# Reshaping a minibinder against methylaspartate mutase

The target, methylaspartate mutase from Actinomycetes: MKRLVLLSSVSSDAHTWNLVYLQLLIEELGHDVVNLGACVPDGLLVESALRHGPDLVVLSTVNGHGYGDGKRVITALRAQQALRNTPVVIGGKLGVAGPLEPERVDELRAAGFDAVFGTDAGAEELRRFIGDLVPTSAGGELVT

The starting design, a 70-residue minibinder: SRTEREFIKFAREEVGETPAEVALLMRELWELAGGDQAHYERLLRRLMKVLRRMVAEMNGGFGEYPRENN

The site includes a helical surface of the target bearing Trp17, Val20, Tyr21 and Leu24, with the acidic Glu27 and Glu28 at one end and Thr16 at the other. Alongside, a target strand containing Val34 and Asn35 leads into the loop from Leu36 to Val40. The binder meets the site mainly with the second and third of its three helices.

All structures and binding outcomes here come from a model's prediction of each variant's interface, not from measurement. Each trial is compared with the template, the best design up to that point.

## Trial 1: L51G

Leu51, in the binder's third helix, rests against the target's Trp17 and Val20. With glycine in its place, predicted affinity falls, and the model cannot place the binder reliably. Glycine probably leaves a hydrophobic gap and loosens the helix, so the template keeps Leu51.

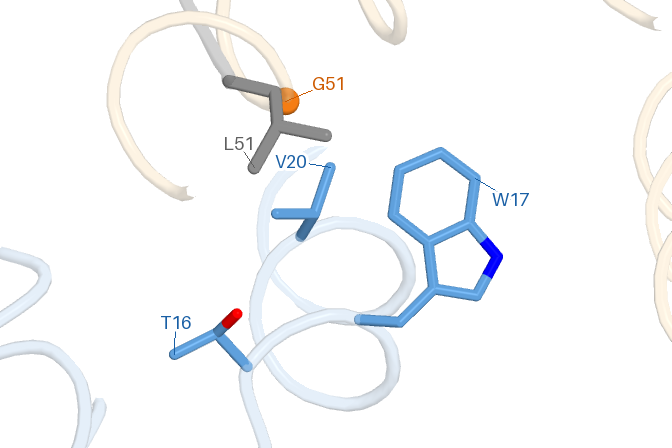
L51G near the target's Thr16, Trp17 and Val20, with the old side chain in gray, the new in orange and target residues in blue. Each close-up shows one of several predicted models, with close polar atoms joined by dashes; the text follows the consensus of the predictions, so the two can differ.

## Trial 2: L43A

Two turns earlier, the binder's Leu43 touches the target's Glu28. Shortening it to alanine is computed to be strongly unfavorable, and the change is dropped. No dependable binding arrangement emerges, which suggests that leucine's bulk helps seat the helix.

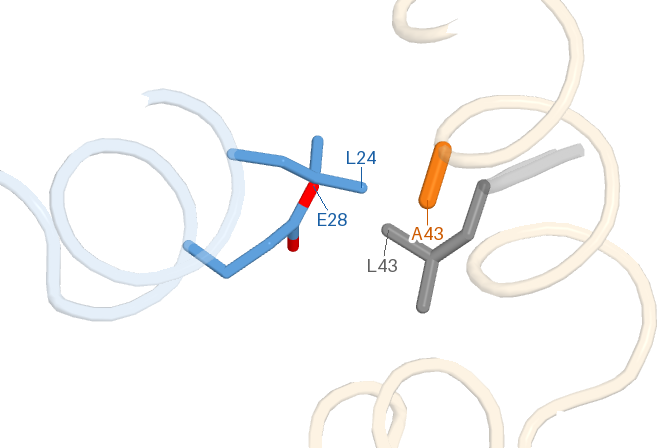
L43A beside the target's Leu24 and Glu28.

## Trial 3: E57W

Glu57, late in the binder's third helix, has no lasting contact with the target. Tryptophan here is expected to enhance affinity. It lies against the target's Leu36 and hydrogen bonds to that residue's backbone, while the binder's Met58 gains contact with the target's Gly37. The large ring seems to extend the interface onto this loop. E57W enters the template.

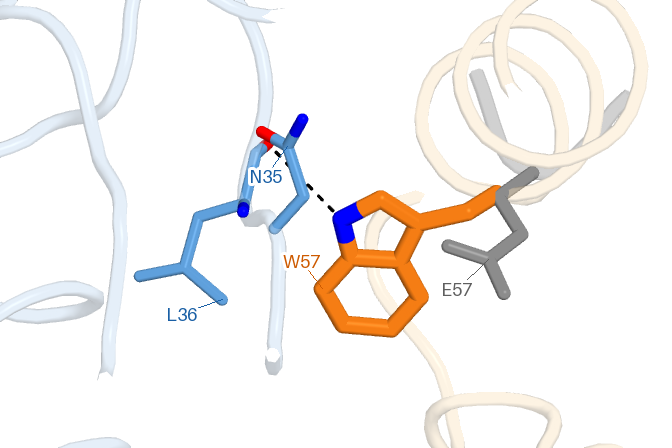
E57W near the target's Asn35 and Leu36, with the old binder laid onto the new pose.

## Trial 4: F62V and G63D

In the loop after the binder's third helix, Phe62 touches the target's Leu44, while Gly63 has no regular partner. Changing them to valine and aspartate makes the design less likely to bind, by the model. Neither new residue holds on to the target, and the binder's Tyr65 loses the target's Val34. The missing ring or a less flexible backbone could be responsible. Neither change is kept.

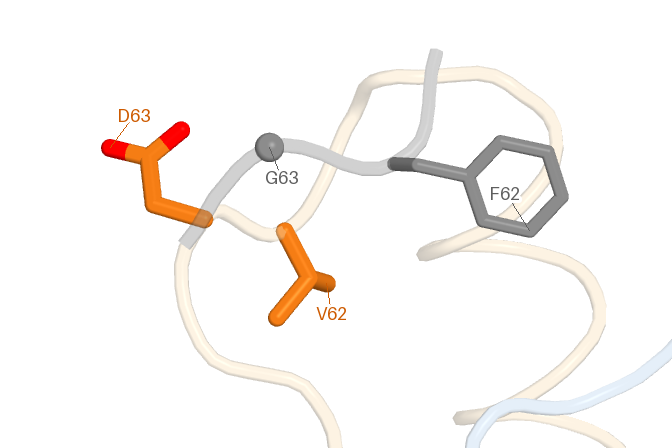
F62V and G63D, with the old binder laid onto the new pose and no target residue close enough to draw.

## Trial 5: E17M and L51H

The binder's loop residue Glu17 leans on and hydrogen bonds to the target's Trp17, while its Leu51 touches the target's Thr16, Trp17 and Val20. When they become methionine and histidine, predicted affinity rises sharply.

Met17 still meets the tryptophan, without the hydrogen bond. His51 stays against the target's Thr16 and Val20 and adds a hydrogen bond to the threonine. A ring that both packs and pairs with a polar neighbor may suit this spot, though the two changes' contributions cannot be separated. Both are carried forward.

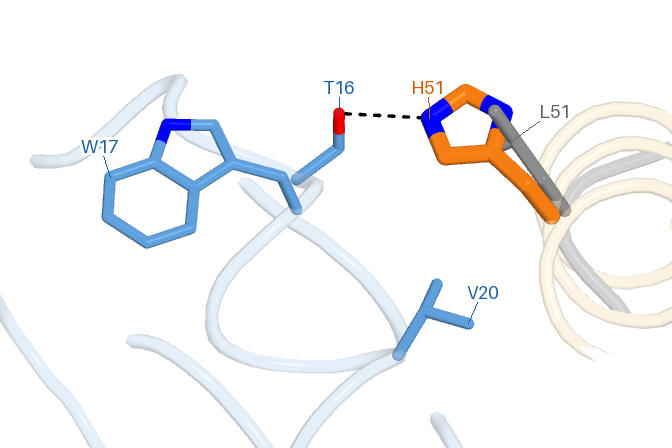
L51H among the target's Thr16, Trp17 and Val20.

## Trial 6: R46K

Arg46, in the binder's third helix, lies along the target's Leu24 and forms a salt bridge with its Glu27. Lysine leaves predicted affinity about the same. Both interactions persist, as one might expect of another long, positive side chain. The template retains arginine.

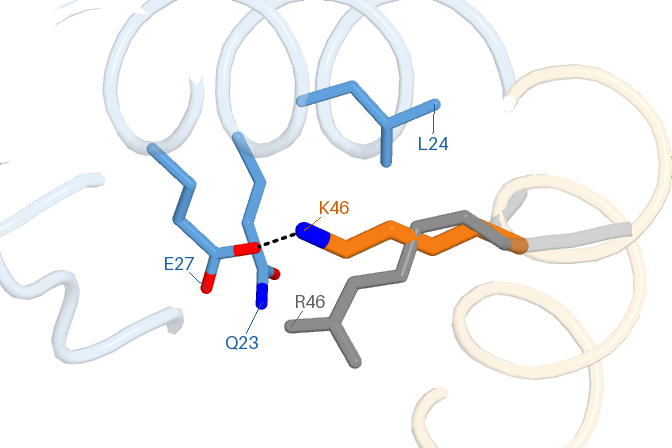
R46K with the target's Gln23, Leu24 and Glu27.

## Trial 7: R46M

Methionine now replaces the same arginine, the partner of the target's Leu24 and Glu27. This is expected to hurt badly, and it is set aside. The model finds no convincing placement for the binder. Methionine is long but cannot form a salt bridge, so length alone appears insufficient.

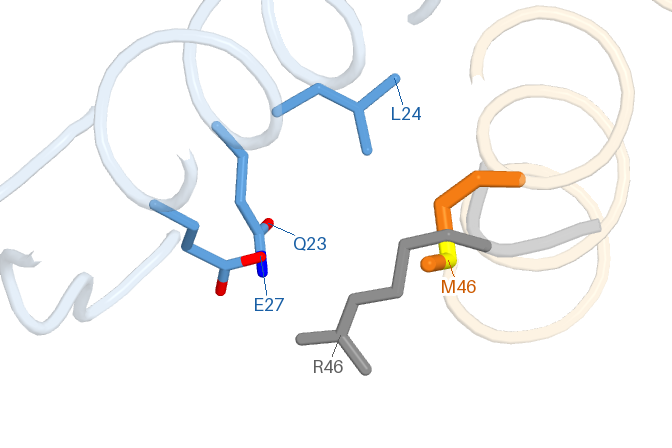
R46M facing the target's Gln23, Leu24 and Glu27.

## Trial 8: M54V

From the third helix, the binder's Met54 reaches the target's Thr16, Leu19, Val20, Asn35 and Gly37. A change to valine is computed to be roughly neutral. Of those partners only Thr16 and Asn35 remain, and the binder's His51 loses its hydrogen bond. New contacts, including one from that histidine to the target's Trp17, may compensate. Met54 stays.

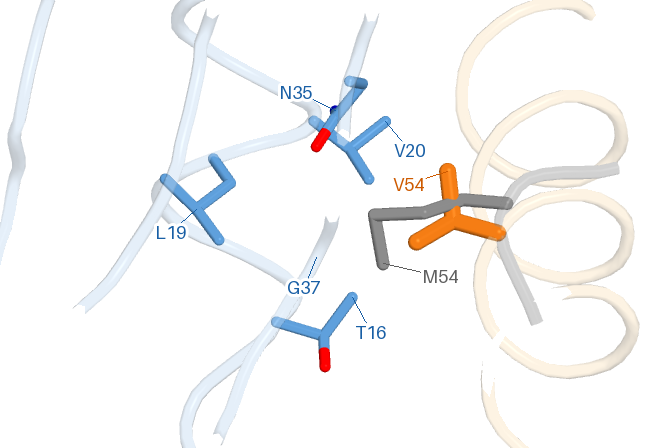
M54V amid the target's Thr16, Leu19, Val20, Asn35 and Gly37.

## Trial 9: R46E

This change reverses the charge of the binder's Arg46, which pairs with the target's Glu27. By the model, the variant is far less likely to bind, and it is discarded. Its position on the target is uncertain, but repulsion between the two glutamates is a plausible cause.

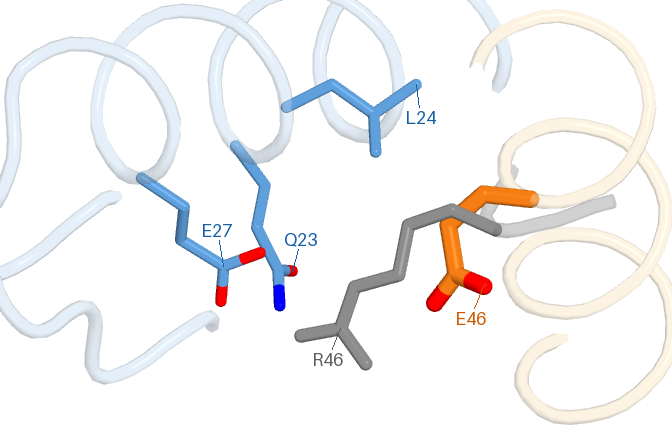
R46E opposite the target's Gln23, Leu24 and Glu27.

## Trial 10: R46N

Asparagine puts a short, neutral, polar group where the binder's Arg46 meets the target's Leu24 and Glu27. Predicted affinity falls steeply. Asn46 only grazes that leucine and makes no salt bridge. Together, the substitutions here suggest a need for positive charge on a long side chain, and arginine remains.

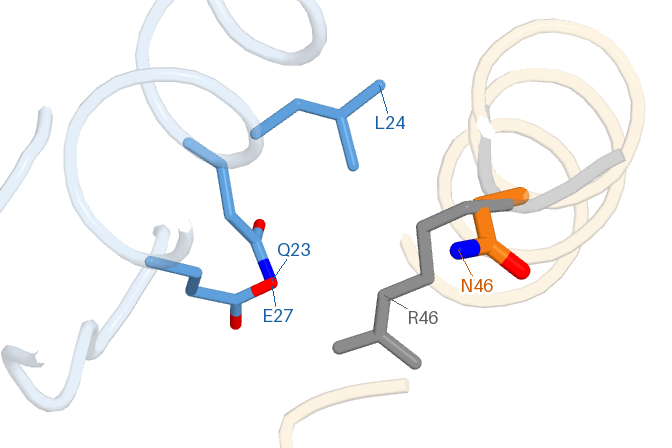
R46N alongside the target's Gln23, Leu24 and Glu27.

## Trial 11: F62R

In the current template, the binder's Phe62 sits against the target's Val40 and Leu44. Replacing it with arginine is computed to be favorable. Arg62 keeps the Leu44 contact and hydrogen bonds to the target's backbone at Leu36 and Ala38. Loops often expose carbonyl oxygens, which probably explains why a long hydrogen bond donor fits. F62R joins the template.

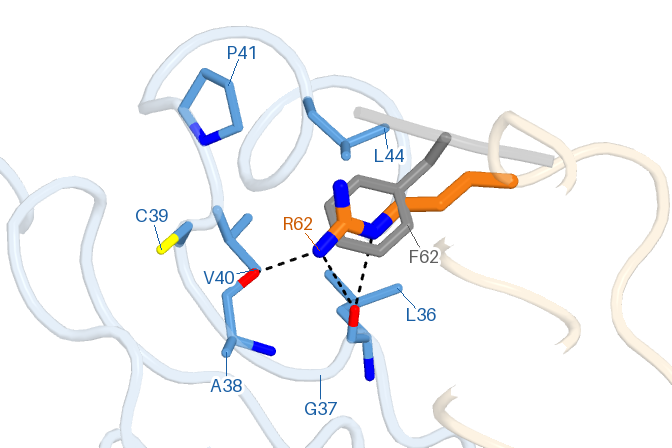
F62R by the target's Leu44 and its stretch from Leu36 to Pro41.

## Trial 12: R62Y

Tyrosine takes the place of the binder's Arg62, which bonds to the target's backbone at Leu36 and Ala38. The change is expected to reduce affinity and is not adopted. Tyr62 touches the target's Leu44 but makes neither bond, supporting the idea that those bonds give arginine its edge over aromatic rings.

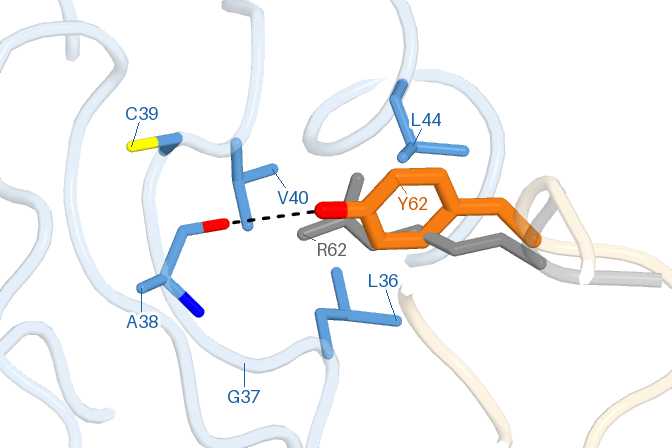
R62Y by the target's Leu44 and its loop from Leu36 to Val40.

## Trial 13: V15Y

Val15, in the binder's first helix, just brushes the target's Thr16. Tyrosine here is computed to be highly unfavorable, so valine stays. The new residue packs against the target's Thr16 and Trp17 and hydrogen bonds to both. However, the binder's Glu21 loses that tryptophan, and its Glu28 loses a hydrogen bond to the target's Tyr21. Making room for the ring may cost more than its contacts return.

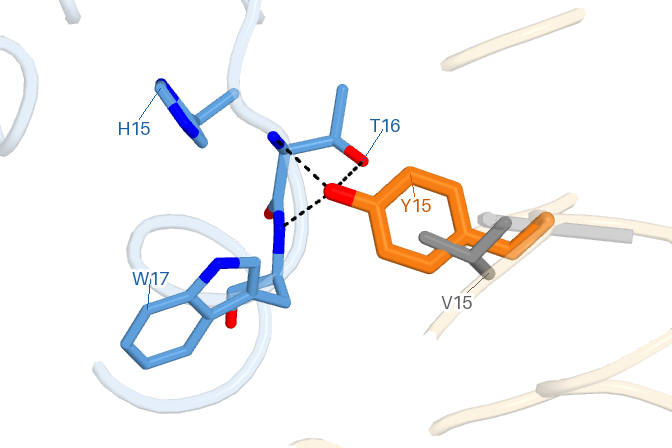
V15Y next to the target's His15, Thr16 and Trp17.

## Trial 14: I8R and Y65W

The binder's Ile8, in the first helix, makes no consistent target contact. Its loop residue Tyr65 covers the target's Val34 and Asn35 and hydrogen bonds to the latter's backbone. With arginine at 8 and tryptophan at 65, predicted affinity hardly moves. Arg8 finds no partner, and Trp65 keeps the packing without the bond, so that bond may be dispensable. The template is unchanged.

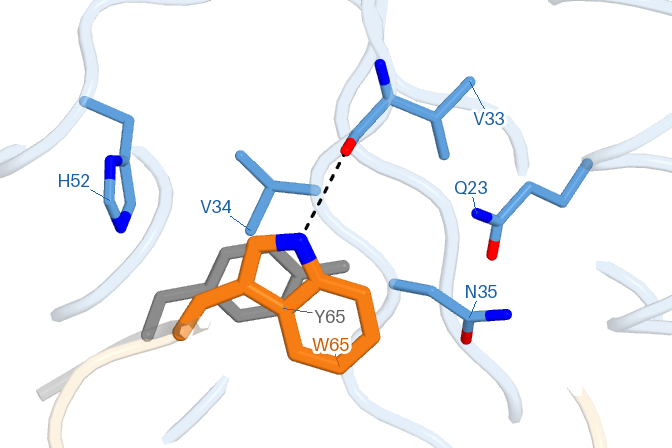
Y65W with the target's Gln23, Val33, Val34, Asn35 and His52.

## Trial 15: V50L

Midway along the third helix, the binder's Val50 nestles against the target's Val20 and Leu24. Leucine is expected to reduce affinity greatly. It keeps both partners and adds the target's Gln23, but the binder's Glu21, Glu28 and Leu32 lose packing against the target's Trp17, Tyr21 and Leu24, respectively. The extra bulk may lever the second helix away. Val50 is retained.

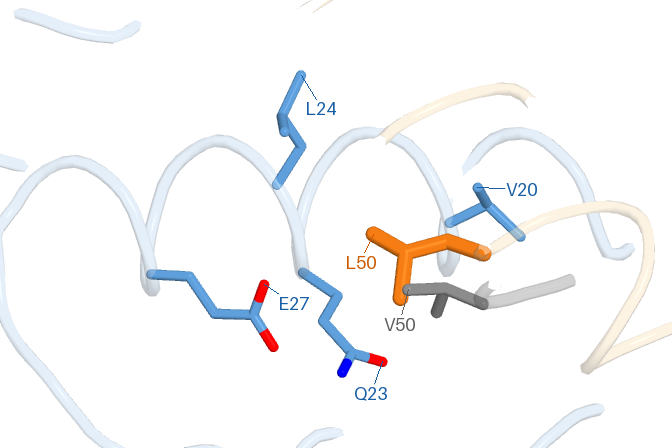
V50L against the target's Val20, Gln23, Leu24 and Glu27.

## Trial 16: Y65L

Leucine replaces the binder's Tyr65, whose ring lies over the target's Val34 and Asn35. The design is about as likely to bind as before, by the model. Leu65 touches only the asparagine and makes no hydrogen bond, so an aromatic ring seems optional here. The template keeps tyrosine.

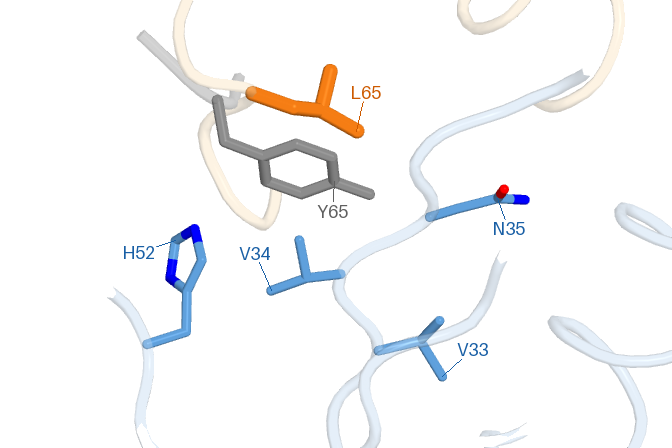
Y65L near the target's Val33, Val34, Asn35 and His52.

## Trial 17: E21M

Glu21, in the binder's second helix, touches the target's Trp17. Methionine is expected neither to help nor to hurt. It makes the same contact, which suggests that packing matters more than charge at this spot. Glu21 remains.

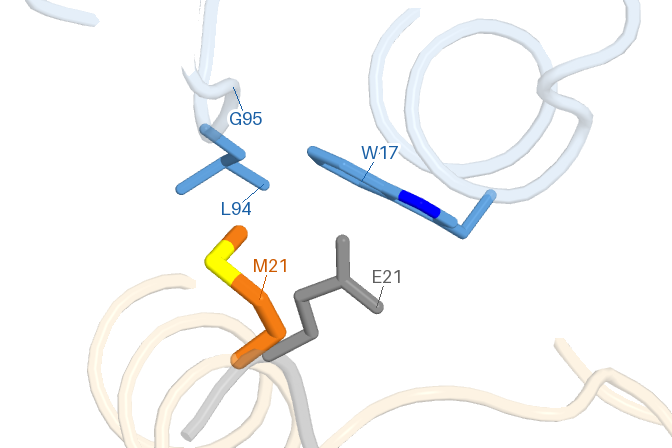
E21M beside the target's Trp17, Leu94 and Gly95.

## Trial 18: L43K

The binder's Leu43 now contacts both Leu24 and Glu28 of the target. With lysine there, predicted affinity falls. Lys43 forms a salt bridge to that glutamate but gives up leucine's packing. As with alanine, the loss of hydrophobic bulk is the likely cost, and the change is dropped.

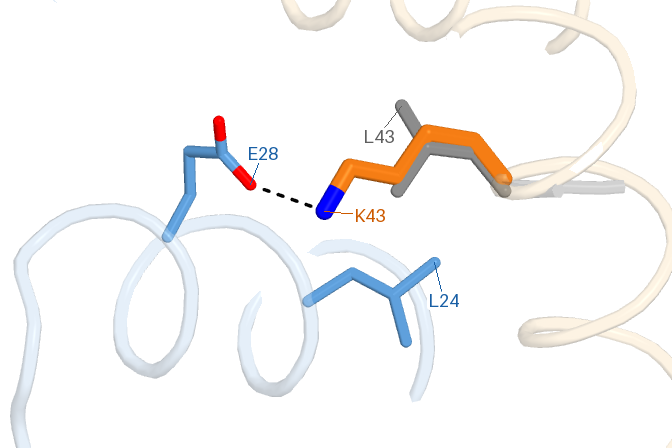
L43K facing the target's Leu24 and Glu28.

## Trial 19: L29W and W57T

Leu29, in the binder's second helix, touches the target's Tyr21, and the binder's Trp57 rests on the target's Leu36. Changing them to tryptophan and threonine is expected to hurt severely. Trp29 spreads over the target's Tyr21, Leu24 and Leu25, Thr57 loses hold of the loop, and the binder shifts, taking its Leu32 and Leu43 off the target's Leu24. Crowding at 29, the lost ring at 57 or both may be responsible. Neither change is kept.

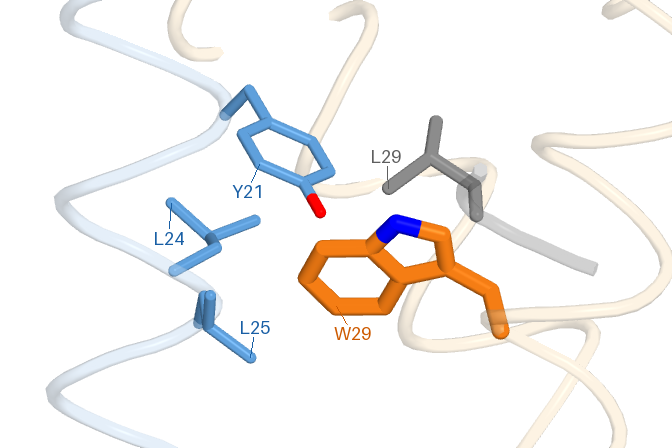
L29W with the target's Tyr21, Leu24 and Leu25.

## The final design: E17M, L51H, E57W and F62R

The best design overall is the template from trial 11: SRTEREFIKFAREEVGMTPAEVALLMRELWELAGGDQAHYERLLRRLMKVHRRMVAWMNGGRGEYPRENN

By the model, it is far more likely to bind than the starting design, and its interface is predicted with confidence.

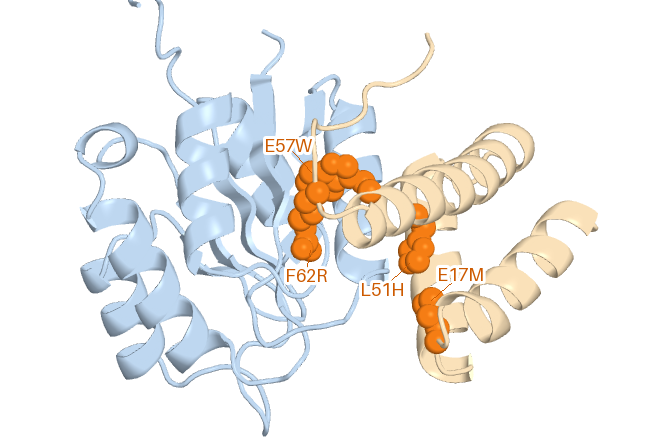
The final complex, with the target in pale blue, the binder in pale orange and side chains that differ from the start as orange spheres.

## What this target wants from a binder

The predictions favor a closely fitted hydrophobic face over the target's Val20, Tyr21 and Leu24, supplied by the binder's Leu25, Leu29, Leu32, Leu43, Leu47 and Val50. Leucine is preferred at 43 and the compact valine at 50. Beside them, binder position 46 calls for arginine or lysine to pair with the target's Glu27.

Around the target's Thr16 and Trp17, the model favors the binder's Met17 and His51 as a pair. Along the target loop that begins at Leu36, it favors tryptophan at binder position 57 for packing and arginine at 62 for backbone hydrogen bonds. Binder positions 21, 54 and 65 tolerate the alternatives tried.

The predictions argue against glycine at 51, a neutral or acidic residue at 46, and trading the packing at 43 for a salt bridge. They also disfavor the larger side chains tried at 15 and 50, which gain local contacts while the binder's second helix loses some of its own.